Nanobody side-chain swaps against a bacterial response regulatory domain

An arginine stands out at this site, a long, positively charged side chain in a loop beside a helix lined with leucine, valine and methionine. The target is a bacterial response regulatory domain-containing protein, possibly just one domain of it, and the binder is a nanobody. Nothing here is measured: the structures are predicted, and every effect on binding is a computational judgement of the modelled interface.

Target sequence: MSRILVVEDNEGNLELIRVVLEMAGYEVIGASSADVGLLAARKAHPDLILMDMHLPGMDGYEATRIIKGDKELKHIPVIAVTAVTDRTDEERVRACGCEGFIAKPVDTRSLAAQIAEFLKLGGVEPS

Starting nanobody: DVQLVESGGGLVQPGGSLRLSCAASESISNSYLMAWYRQGPGEQRELVAVILKDGEIRYADSVKGRFTISRDNAKNMVYLLMSNLRPEDTAVYYCNRDNQEPWGQGTQVTVSS

Predicted structure:
């Protein structure tokens, strides 16, 4: 069972994502801030991280740079979740080390399929 | 676009009950997720209850045991039965399909003594 860490400060958004992913058979760990998310990543070693890029305090860009600079965590795919995407935002997302992005508002019809595709790209141990 | 029209709100005393209805302008039988949200004065919209296409239901902790969501795909209706209402349940209640636009105008629920 693949384990997904979701870093999202809006409780409604987090719970919506959790419900959709759990229904698809994933284990979900929620974090309401980047600091909590980093701690959870170290303890749980998720297979993928969904990172809201616009968090209060430490934002998702800084959190991603920390993850990618940590030799125990850098292999974990980080997928940016962002409300508006333009060329500048896409460049920032890739520059901080994100492997992809999902636009907000998250479409519940496509979320699980998007996660499955990103897991393939970041899969270190396919069977 | 699906249009969603919420109704059934009103003024109620603490401990009272209300049934909210959400009429959809198109079939919801293929909708993956139908949800109720609420927004109190000056607050962000928060998720209250979800019902998935396969019938799985989840509630916010603050409403578990008091609220019941249901859907009638044949009538394109979603319902929220609210019981044992508290003042903190005061909000505009919205239904939504698949976390996508459009949102309806919502229906006001006011719980006061």
């Amino acid at each position: 069972m693949s384990r997904i860490l979701v870093v999202e400060d809006n409780e409604g958004n987090l719970e919506l994502i959790r419900v959709v992913l759990e229904m698809a058979g994933y284990e979900v760990i929620g974090a309401s801030s980047a600091d909590v998310g980093l701690l959870a990543a170290r303890k749980a070693h998720p297979d993928l991280i969904l990172m809201d890029m616009h968090l209060p305090g430490m934002d998702g860009y800084e959190a991603t740079r920390i993850i990618k600079g940590d030799k125990e965590l850098k292999h974990i795919p980080v997928i940016a979740v962002t409300a508006v995407t333009d060329r500048t935002d896409e460049e920032r997302v890739r520059a901080c080390g994100c492997e992809g992005f999902i636009a907000k508002p998250v479409d519940t019809r496509s979320l699980a399929a998007q996660i499955a595709e990103f897991l393939k790209l970041g899969g270190v141990e396919p069977s | 676009d699906v249009q969603l029209v919420e109704s059934g709100g009103g003024l109620v005393q603490p401990g009272g009950s209300l049934r909210l209805s959400c009429a959809a302008s198109e079939s919801i039988s293929n909708s993956y997720l139908m949800a109720w949200y609420r927004q109190g004065p000056g607050e962000q919209r928060e998720l209250v209850a979800v019902i998935l296409k396969d019938g799985e239901i989840r509630y916010a902790d603050s409403v578990k045991g008091r609220f019941t969501i249901s859907r009638d795909n044949a009538k394109n209706m979603v319902y929220l039965l609210m019981s044992n209402l508290r003042p903190e349940d005061t909000a505009v209640y919205y239904c939504n399909r698949d976390n996508q636009e459009p949102w309806g105008q919502g229906t006001q629920v006011t719980v006061s003594s």

Numbering runs sequentially along each chain and follows no antibody scheme. All swaps are in the binder, and each mutant is made from, and compared with, the best design so far.

1. Leu52→Phe, in CDR2, makes the modelled interaction much stronger. The leucine lies against Val19 and Met23 on the target helix, while the phenylalanine touches only Met23. The binder's framework Leu47 picks up target Val19, and its Arg58 loses a salt bridge to target Glu22. An aromatic ring is a good partner for methionine, which may help, though the contacts alone don't explain so large a gain. Phe52 is carried forward.

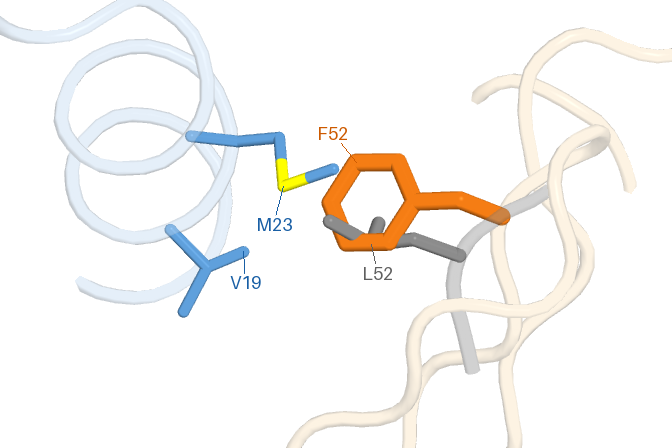
Leu52→Phe beside target Val19 and Met23, with the old side chain in gray, the new one in orange and target residues in blue. Throughout, dashed lines are the polar contacts of just the one model drawn; the discussion ignores those that don't recur across predictions.

2. With Arg58→Gly/Asp98→Lys, the modelled interaction gets much weaker, and no reliable binding arrangement emerges. Arg58 in CDR2 only grazes target Met23, but Asp98 in CDR3 hydrogen bonds through its backbone to target Thr108 and rests against Arg109. Putting lysine beside that arginine could cause repulsion, although the glycine may contribute too.

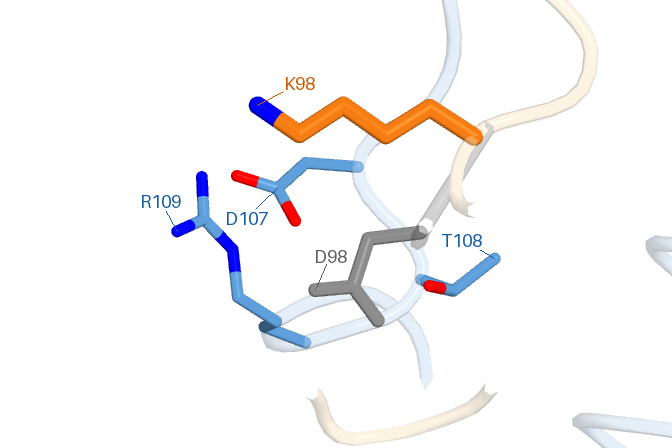
Asp98→Lys near target Asp107, Thr108 and Arg109, with the mutant overlaid on the earlier pose.

3. Tyr32→Phe, in CDR1, weakens the modelled interaction sharply. The tyrosine spans the target's helix and loop, touching Val20, Thr108 and Arg109, whereas the mutant cannot be placed with confidence. Only a hydroxyl is removed. It may suit the polar edge of the loop, but no hydrogen bond from it is seen to account for the loss.

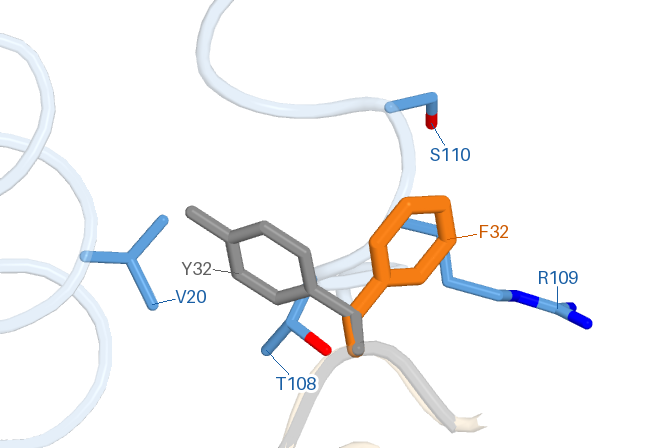
Tyr32→Phe overlaid on the earlier pose, near target Val20, Thr108, Arg109 and Ser110.

4. Glu56→Leu leaves the modelled interaction far weaker. This CDR2 glutamate leans on target Met23, and with leucine the docking becomes uncertain. Leucine looks like a natural neighbour for methionine, but the position may be exposed enough to prefer a side chain that pairs a carbon stem with a water-loving tip.

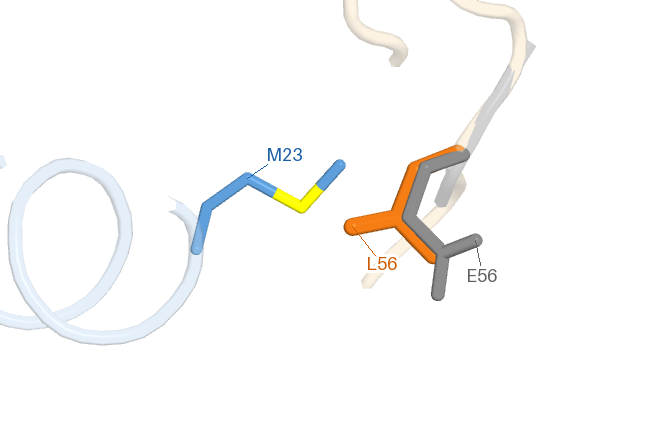
Glu56→Leu next to target Met23, with the mutant superimposed on the earlier pose.

5. For Tyr32→Leu/Phe52→Val, the modelled interaction is much weaker. Leu32 keeps target Val20 and Thr108 and adds Met23, but misses Arg109. Val52 still touches Met23, while the binder's Leu47 slips off target Glu15 and Leu16. Replacing both rings with smaller side chains probably loosens the fit, though the two effects can't be separated.

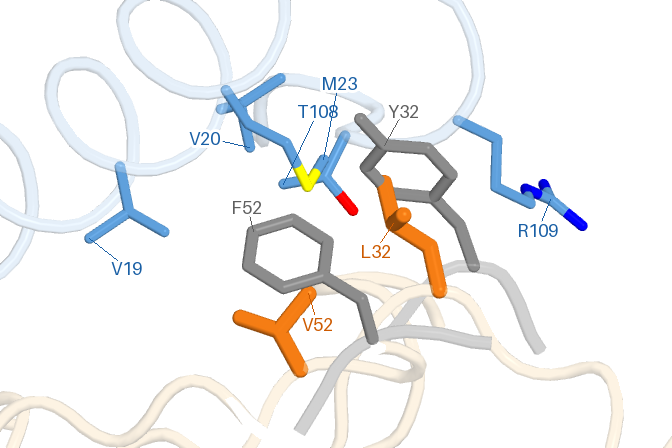
Tyr32→Leu/Phe52→Val with target Val19, Val20, Met23, Thr108 and Arg109.

6. Asp98→Gly causes a large weakening of the modelled interaction. The aspartate's contacts with target Thr108 and Arg109 give way to a complex with no settled arrangement. Glycine could in principle make the same backbone hydrogen bond, but it offers Arg109 no side chain and probably makes CDR3 floppier.

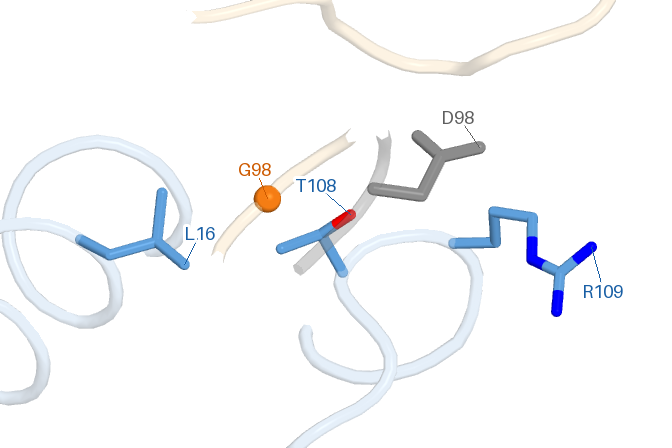
Asp98→Gly placed on the earlier pose, with target Leu16, Thr108 and Arg109.

7. Asn99→Ile, in CDR3, makes the modelled interaction weaker. The asparagine sits against target Leu16 and hydrogen bonds to the backbone of Val106. In the mutant the nanobody docks differently, with Ile99 against target Glu117, Phe118 and Leu121 and its backbone bonded to Gln114. Isoleucine has no side-chain amide, so the original pose may be losing a polar anchor.

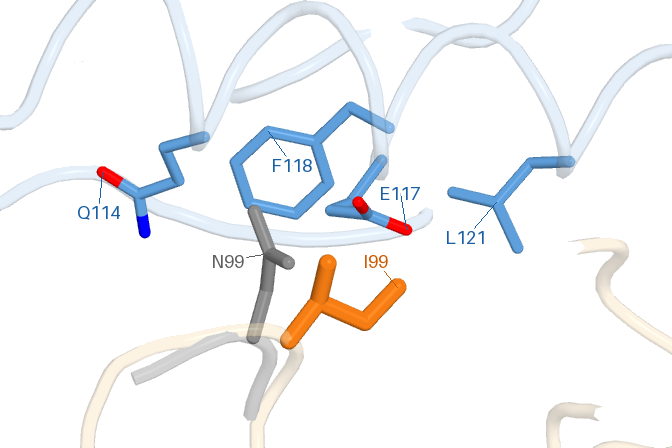
Asn99→Ile near target Gln114, Glu117, Phe118 and Leu121, with the old binder overlaid on the new pose.

8. After Tyr32→Lys, the modelled interaction is far weaker. The pose changes, and the lysine touches target Gly12 and hydrogen bonds to Asn13, away from the tyrosine's place among Val20, Thr108 and Arg109. A flexible, positive chain is presumably a poor substitute for a ring between a valine and an arginine.

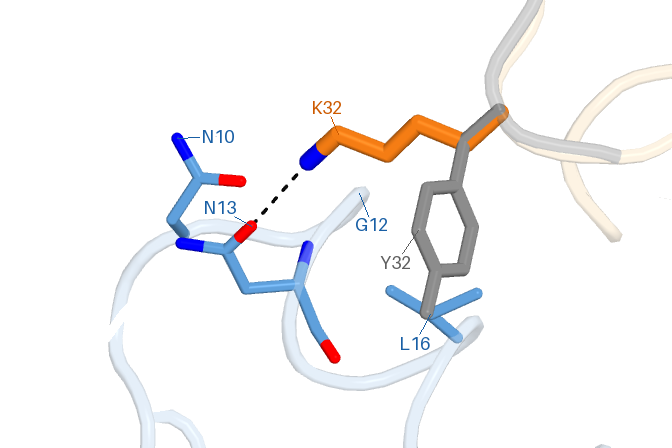
Tyr32→Lys near target Asn10, Gly12, Asn13 and Leu16, with the old binder overlaid on the new pose.

9. Leu33→Glu, in CDR1, greatly weakens the modelled interaction. The leucine nestles against target Leu16 and Thr108, and the glutamate version finds no dependable pose. The likely cost is pushing a carboxylate against a mostly nonpolar surface, where it would shed water without gaining a charged partner.

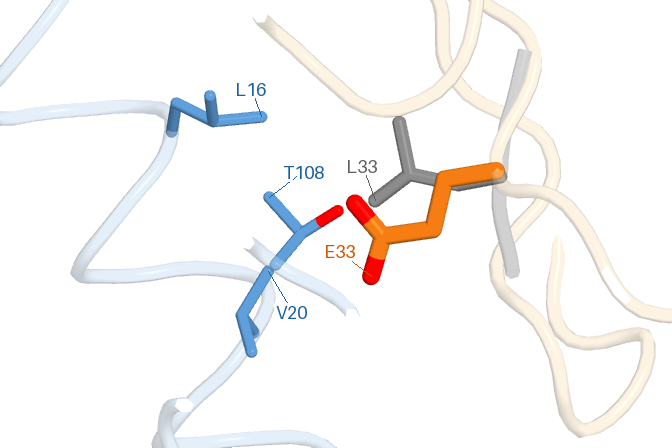
Leu33→Glu superimposed on the earlier pose, beside target Leu16, Val20 and Thr108.

10. The modelled interaction gets much weaker with Leu33→Phe/Phe52→Val. The original residues cover target Leu16 and Thr108, and Met23, respectively, while the mutant's position is unresolved. Both swaps stay hydrophobic, so shape is the likelier problem, whether crowding at binder position 33, a gap at 52, or both.

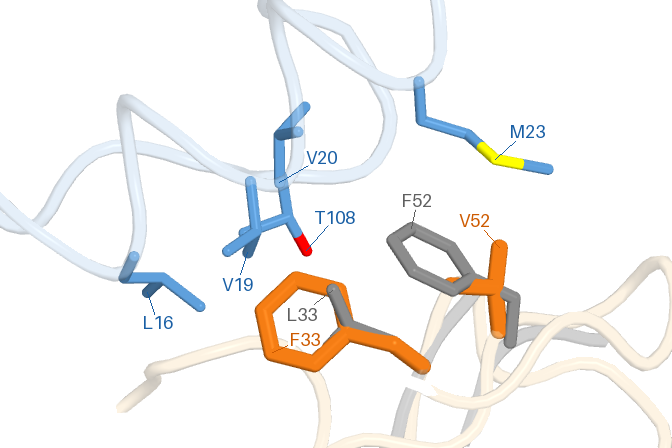
Leu33→Phe/Phe52→Val on the earlier pose, with target Leu16, Val19, Val20, Met23 and Thr108.

11. Phe52→Gln/Glu56→Arg gives a far weaker modelled interaction. Both original side chains touch target Met23, and no convincing complex forms without them. The pair trades a nonpolar ring for an amide and reverses a nearby charge, and either change could upset the fit around the methionine.

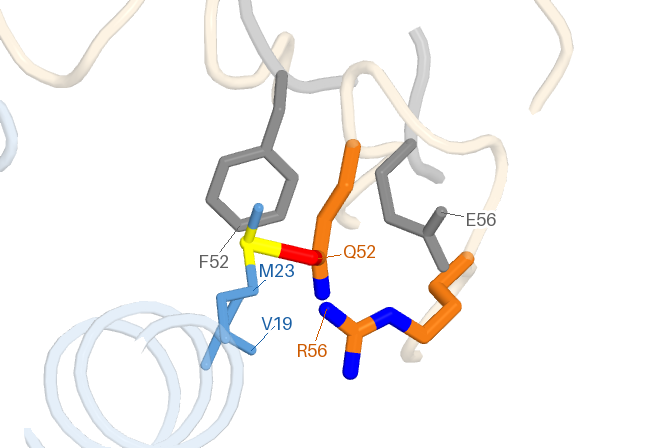
Phe52→Gln/Glu56→Arg with target Val19 and Met23.

12. With Asn30→Asp/Asp54→Glu, the modelled interaction gets stronger. Position 30 in CDR1 has no lasting target contact before or after, and position 54 in CDR2 goes from brushing target Met23 to none. Elsewhere, the binder's Phe52 gains target Val19 as Leu47 lets go of it, and Gln100 gains target Asp107. The benefit seems indirect and can't be assigned to either swap. Both are kept.

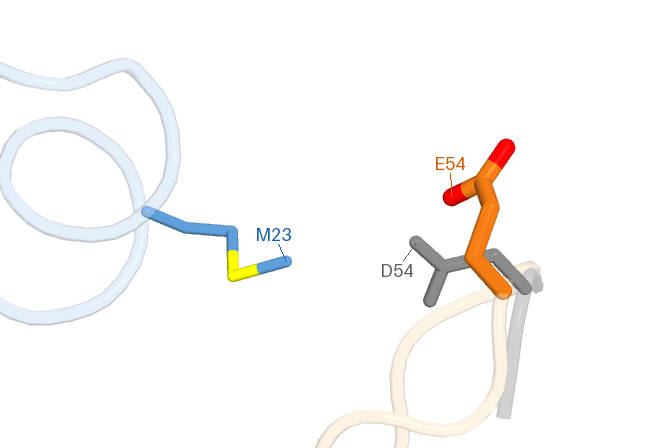
Asp54→Glu near target Met23.

13. Asp98→Gly, on this updated background, makes the modelled interaction much weaker. Here the aspartate hydrogen bonds to target Thr108 through both backbone and side chain, and forms a salt bridge with Arg109. Glycine merely skims target Leu16 and Thr108, and the binder's Asn99 loses its bond to the target's Val106 backbone. This suggests Asp98 also helps hold its neighbour in place.

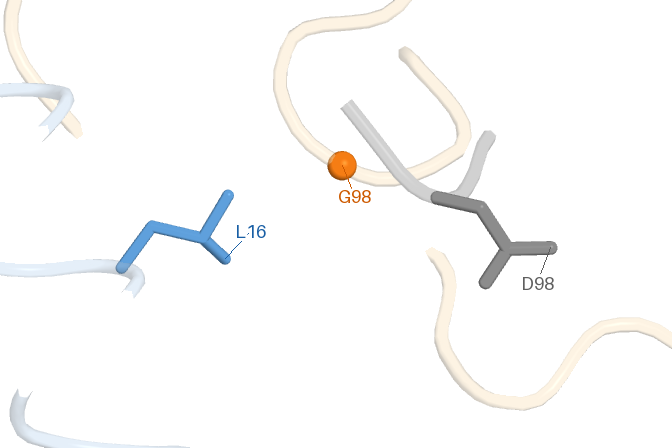
Asp98→Gly near target Leu16, with the old binder overlaid on the new pose.

14. Met34→Asp, in CDR1, strengthens the modelled interaction. Neither residue makes steady contact with the target, but the binder's Val50 now meets target Val19. A small shift in the loops could be responsible. This position usually points into a nanobody's core, so an aspartate here could carry a folding cost. Asp34 joins the best design so far.

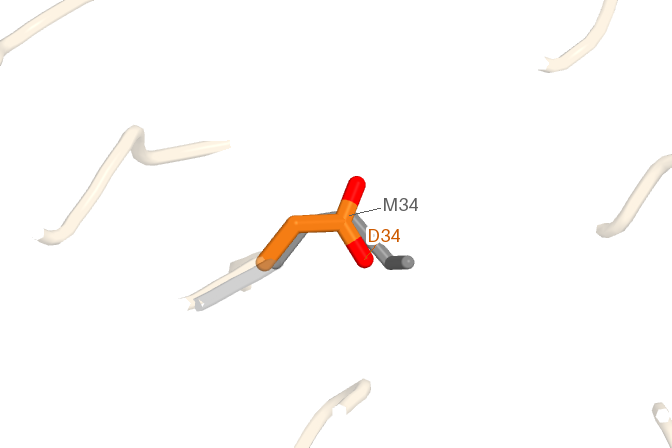
Met34→Asp, with no target residue close enough to be drawn.

15. Asp98→Leu/Asn99→Arg weakens the modelled interaction a great deal. The mutant has no trustworthy pose, and it lacks the side chains that bond to target Thr108, Arg109 and the Val106 backbone. Leucine cannot replace the aspartate's polar bonds and arginine may be too long for the asparagine's place, but their shares of the loss are unknown.

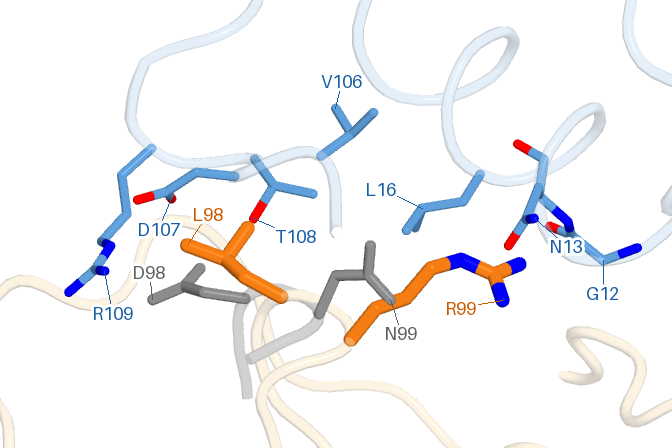
Asp98→Leu/Asn99→Arg overlaid on the earlier pose, near target Leu16, Val106, Thr108 and Arg109.

16. With Asp98→Glu, the modelled interaction is far weaker. Glutamate keeps the salt bridge to target Arg109 and the backbone bond to Thr108, but loses the side-chain bond to Thr108 and the close packing on Arg109. The binder's Tyr32 also leaves target Val20, and Val50 and Phe52 leave Val19. Charge alone isn't enough, and the extra methylene may nudge the nanobody away from the helix.

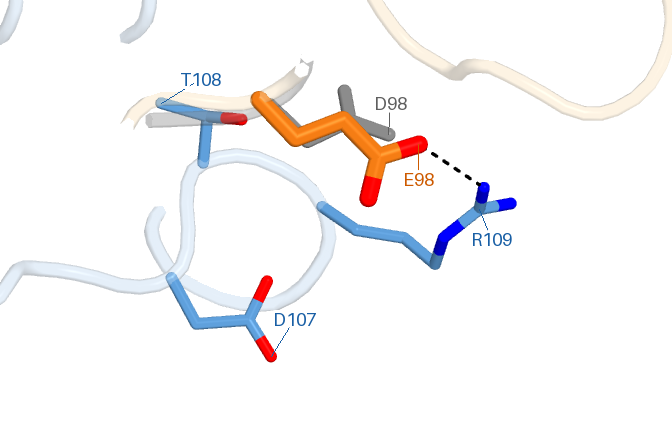
Asp98→Glu with target Asp107, Thr108 and Arg109.

17. Phe52→Leu, a return to the starting residue, makes the modelled interaction weaker. By now the ring covers target Val19, Val20 and Met23, while leucine reaches only Met23. The binder's Arg58 regains its salt bridge to target Glu22, without making up the difference. Broad coverage of this nonpolar patch appears to be worth more than that ion pair.

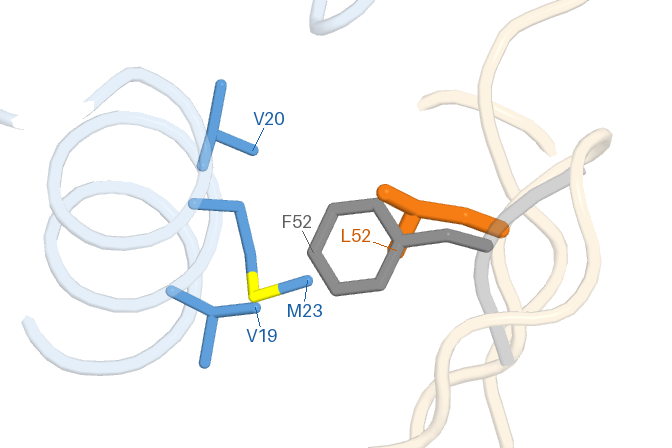
Phe52→Leu beside target Val19, Val20 and Met23.

18. Leu33→Ile/Phe52→Tyr produces a much weaker modelled interaction. Leu33 contacts target Leu16 and Thr108, and Phe52 contacts Val19, Val20 and Met23, but the mutant can't be docked reliably. Isoleucine branches closer to the backbone, and tyrosine brings a hydroxyl to a greasy patch. Either might spoil a close fit.

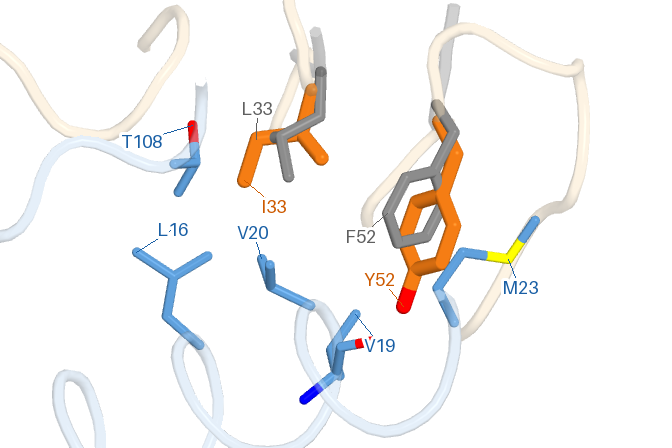
Leu33→Ile/Phe52→Tyr on the earlier pose, with target Leu16, Val19, Val20, Met23 and Thr108.

19. For Leu33→Trp/Asp98→Leu, the modelled interaction gets far weaker, with no clear binding mode. Tryptophan is probably too bulky for the leucine's spot against target Leu16 and Thr108. However, losing the aspartate's bonds to Thr108 and Arg109 could be enough by itself.

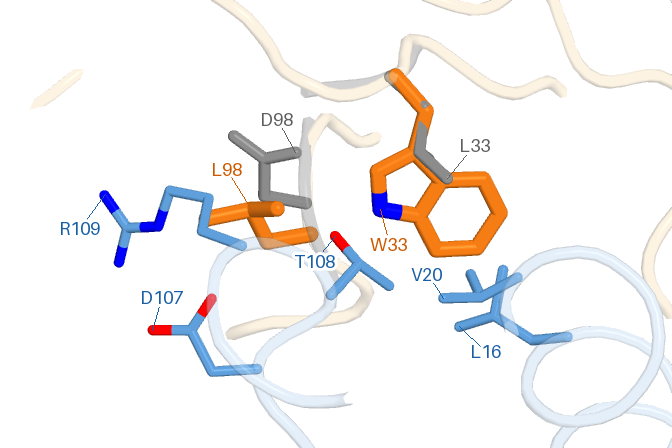
Leu33→Trp/Asp98→Leu superimposed on the earlier pose, near target Leu16, Val20, Thr108 and Arg109.

The best design overall is mutant 14, which carries Asn30→Asp/Met34→Asp/Leu52→Phe/Asp54→Glu. Its modelled interaction is much stronger than that of the starting nanobody, and its interface is predicted with confidence.

Final nanobody: DVQLVESGGGLVQPGGSLRLSCAASESISDSYLDAWYRQGPGEQRELVAVIFKEGEIRYADSVKGRFTISRDNAKNMVYLLMSNLRPEDTAVYYCNRDNQEPWGQGTQVTVSS

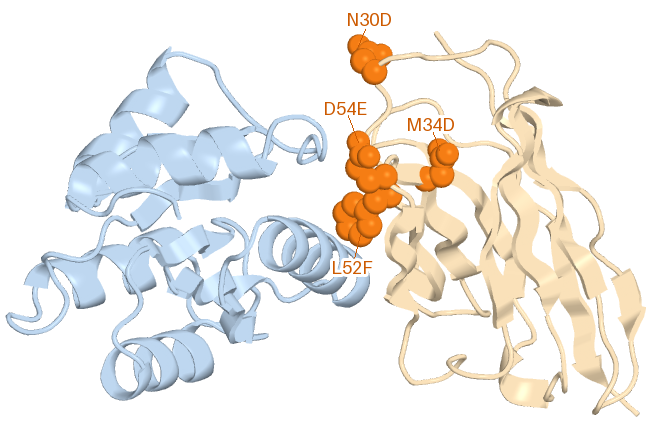
The whole final complex, with the target in pale blue, the binder in pale orange and the side chains that differ from the start as orange spheres.

So what does this target want? On its helix, the predictions favor close nonpolar packing: binder Phe52 across target Val19, Val20 and Met23, Val50 on Val19, and Leu33 and Leu47 on Leu16. Binder Glu56 is preferred to leucine beside target Met23. Between helix and loop, binder Tyr32 is favored over even phenylalanine.

On the target's loop, the predictions favor short, precisely placed polar side chains. Binder Asp98 engages target Thr108 and Arg109, and binder Asn99 bonds to the target's Val106 backbone. Acidic swaps outside the interface, at binder position 34 and at 30 and 54 together, are also favored, though the contacts don't establish why.

The predictions argue against a charge at binder position 33, a lysine at 32, a smaller side chain at 52, a greasy one at 99, and lengthening or removing the side chain at 98. Even conservative swaps can be costly at this site, so matching a residue's size and shape appears to matter as much as matching its chemical class.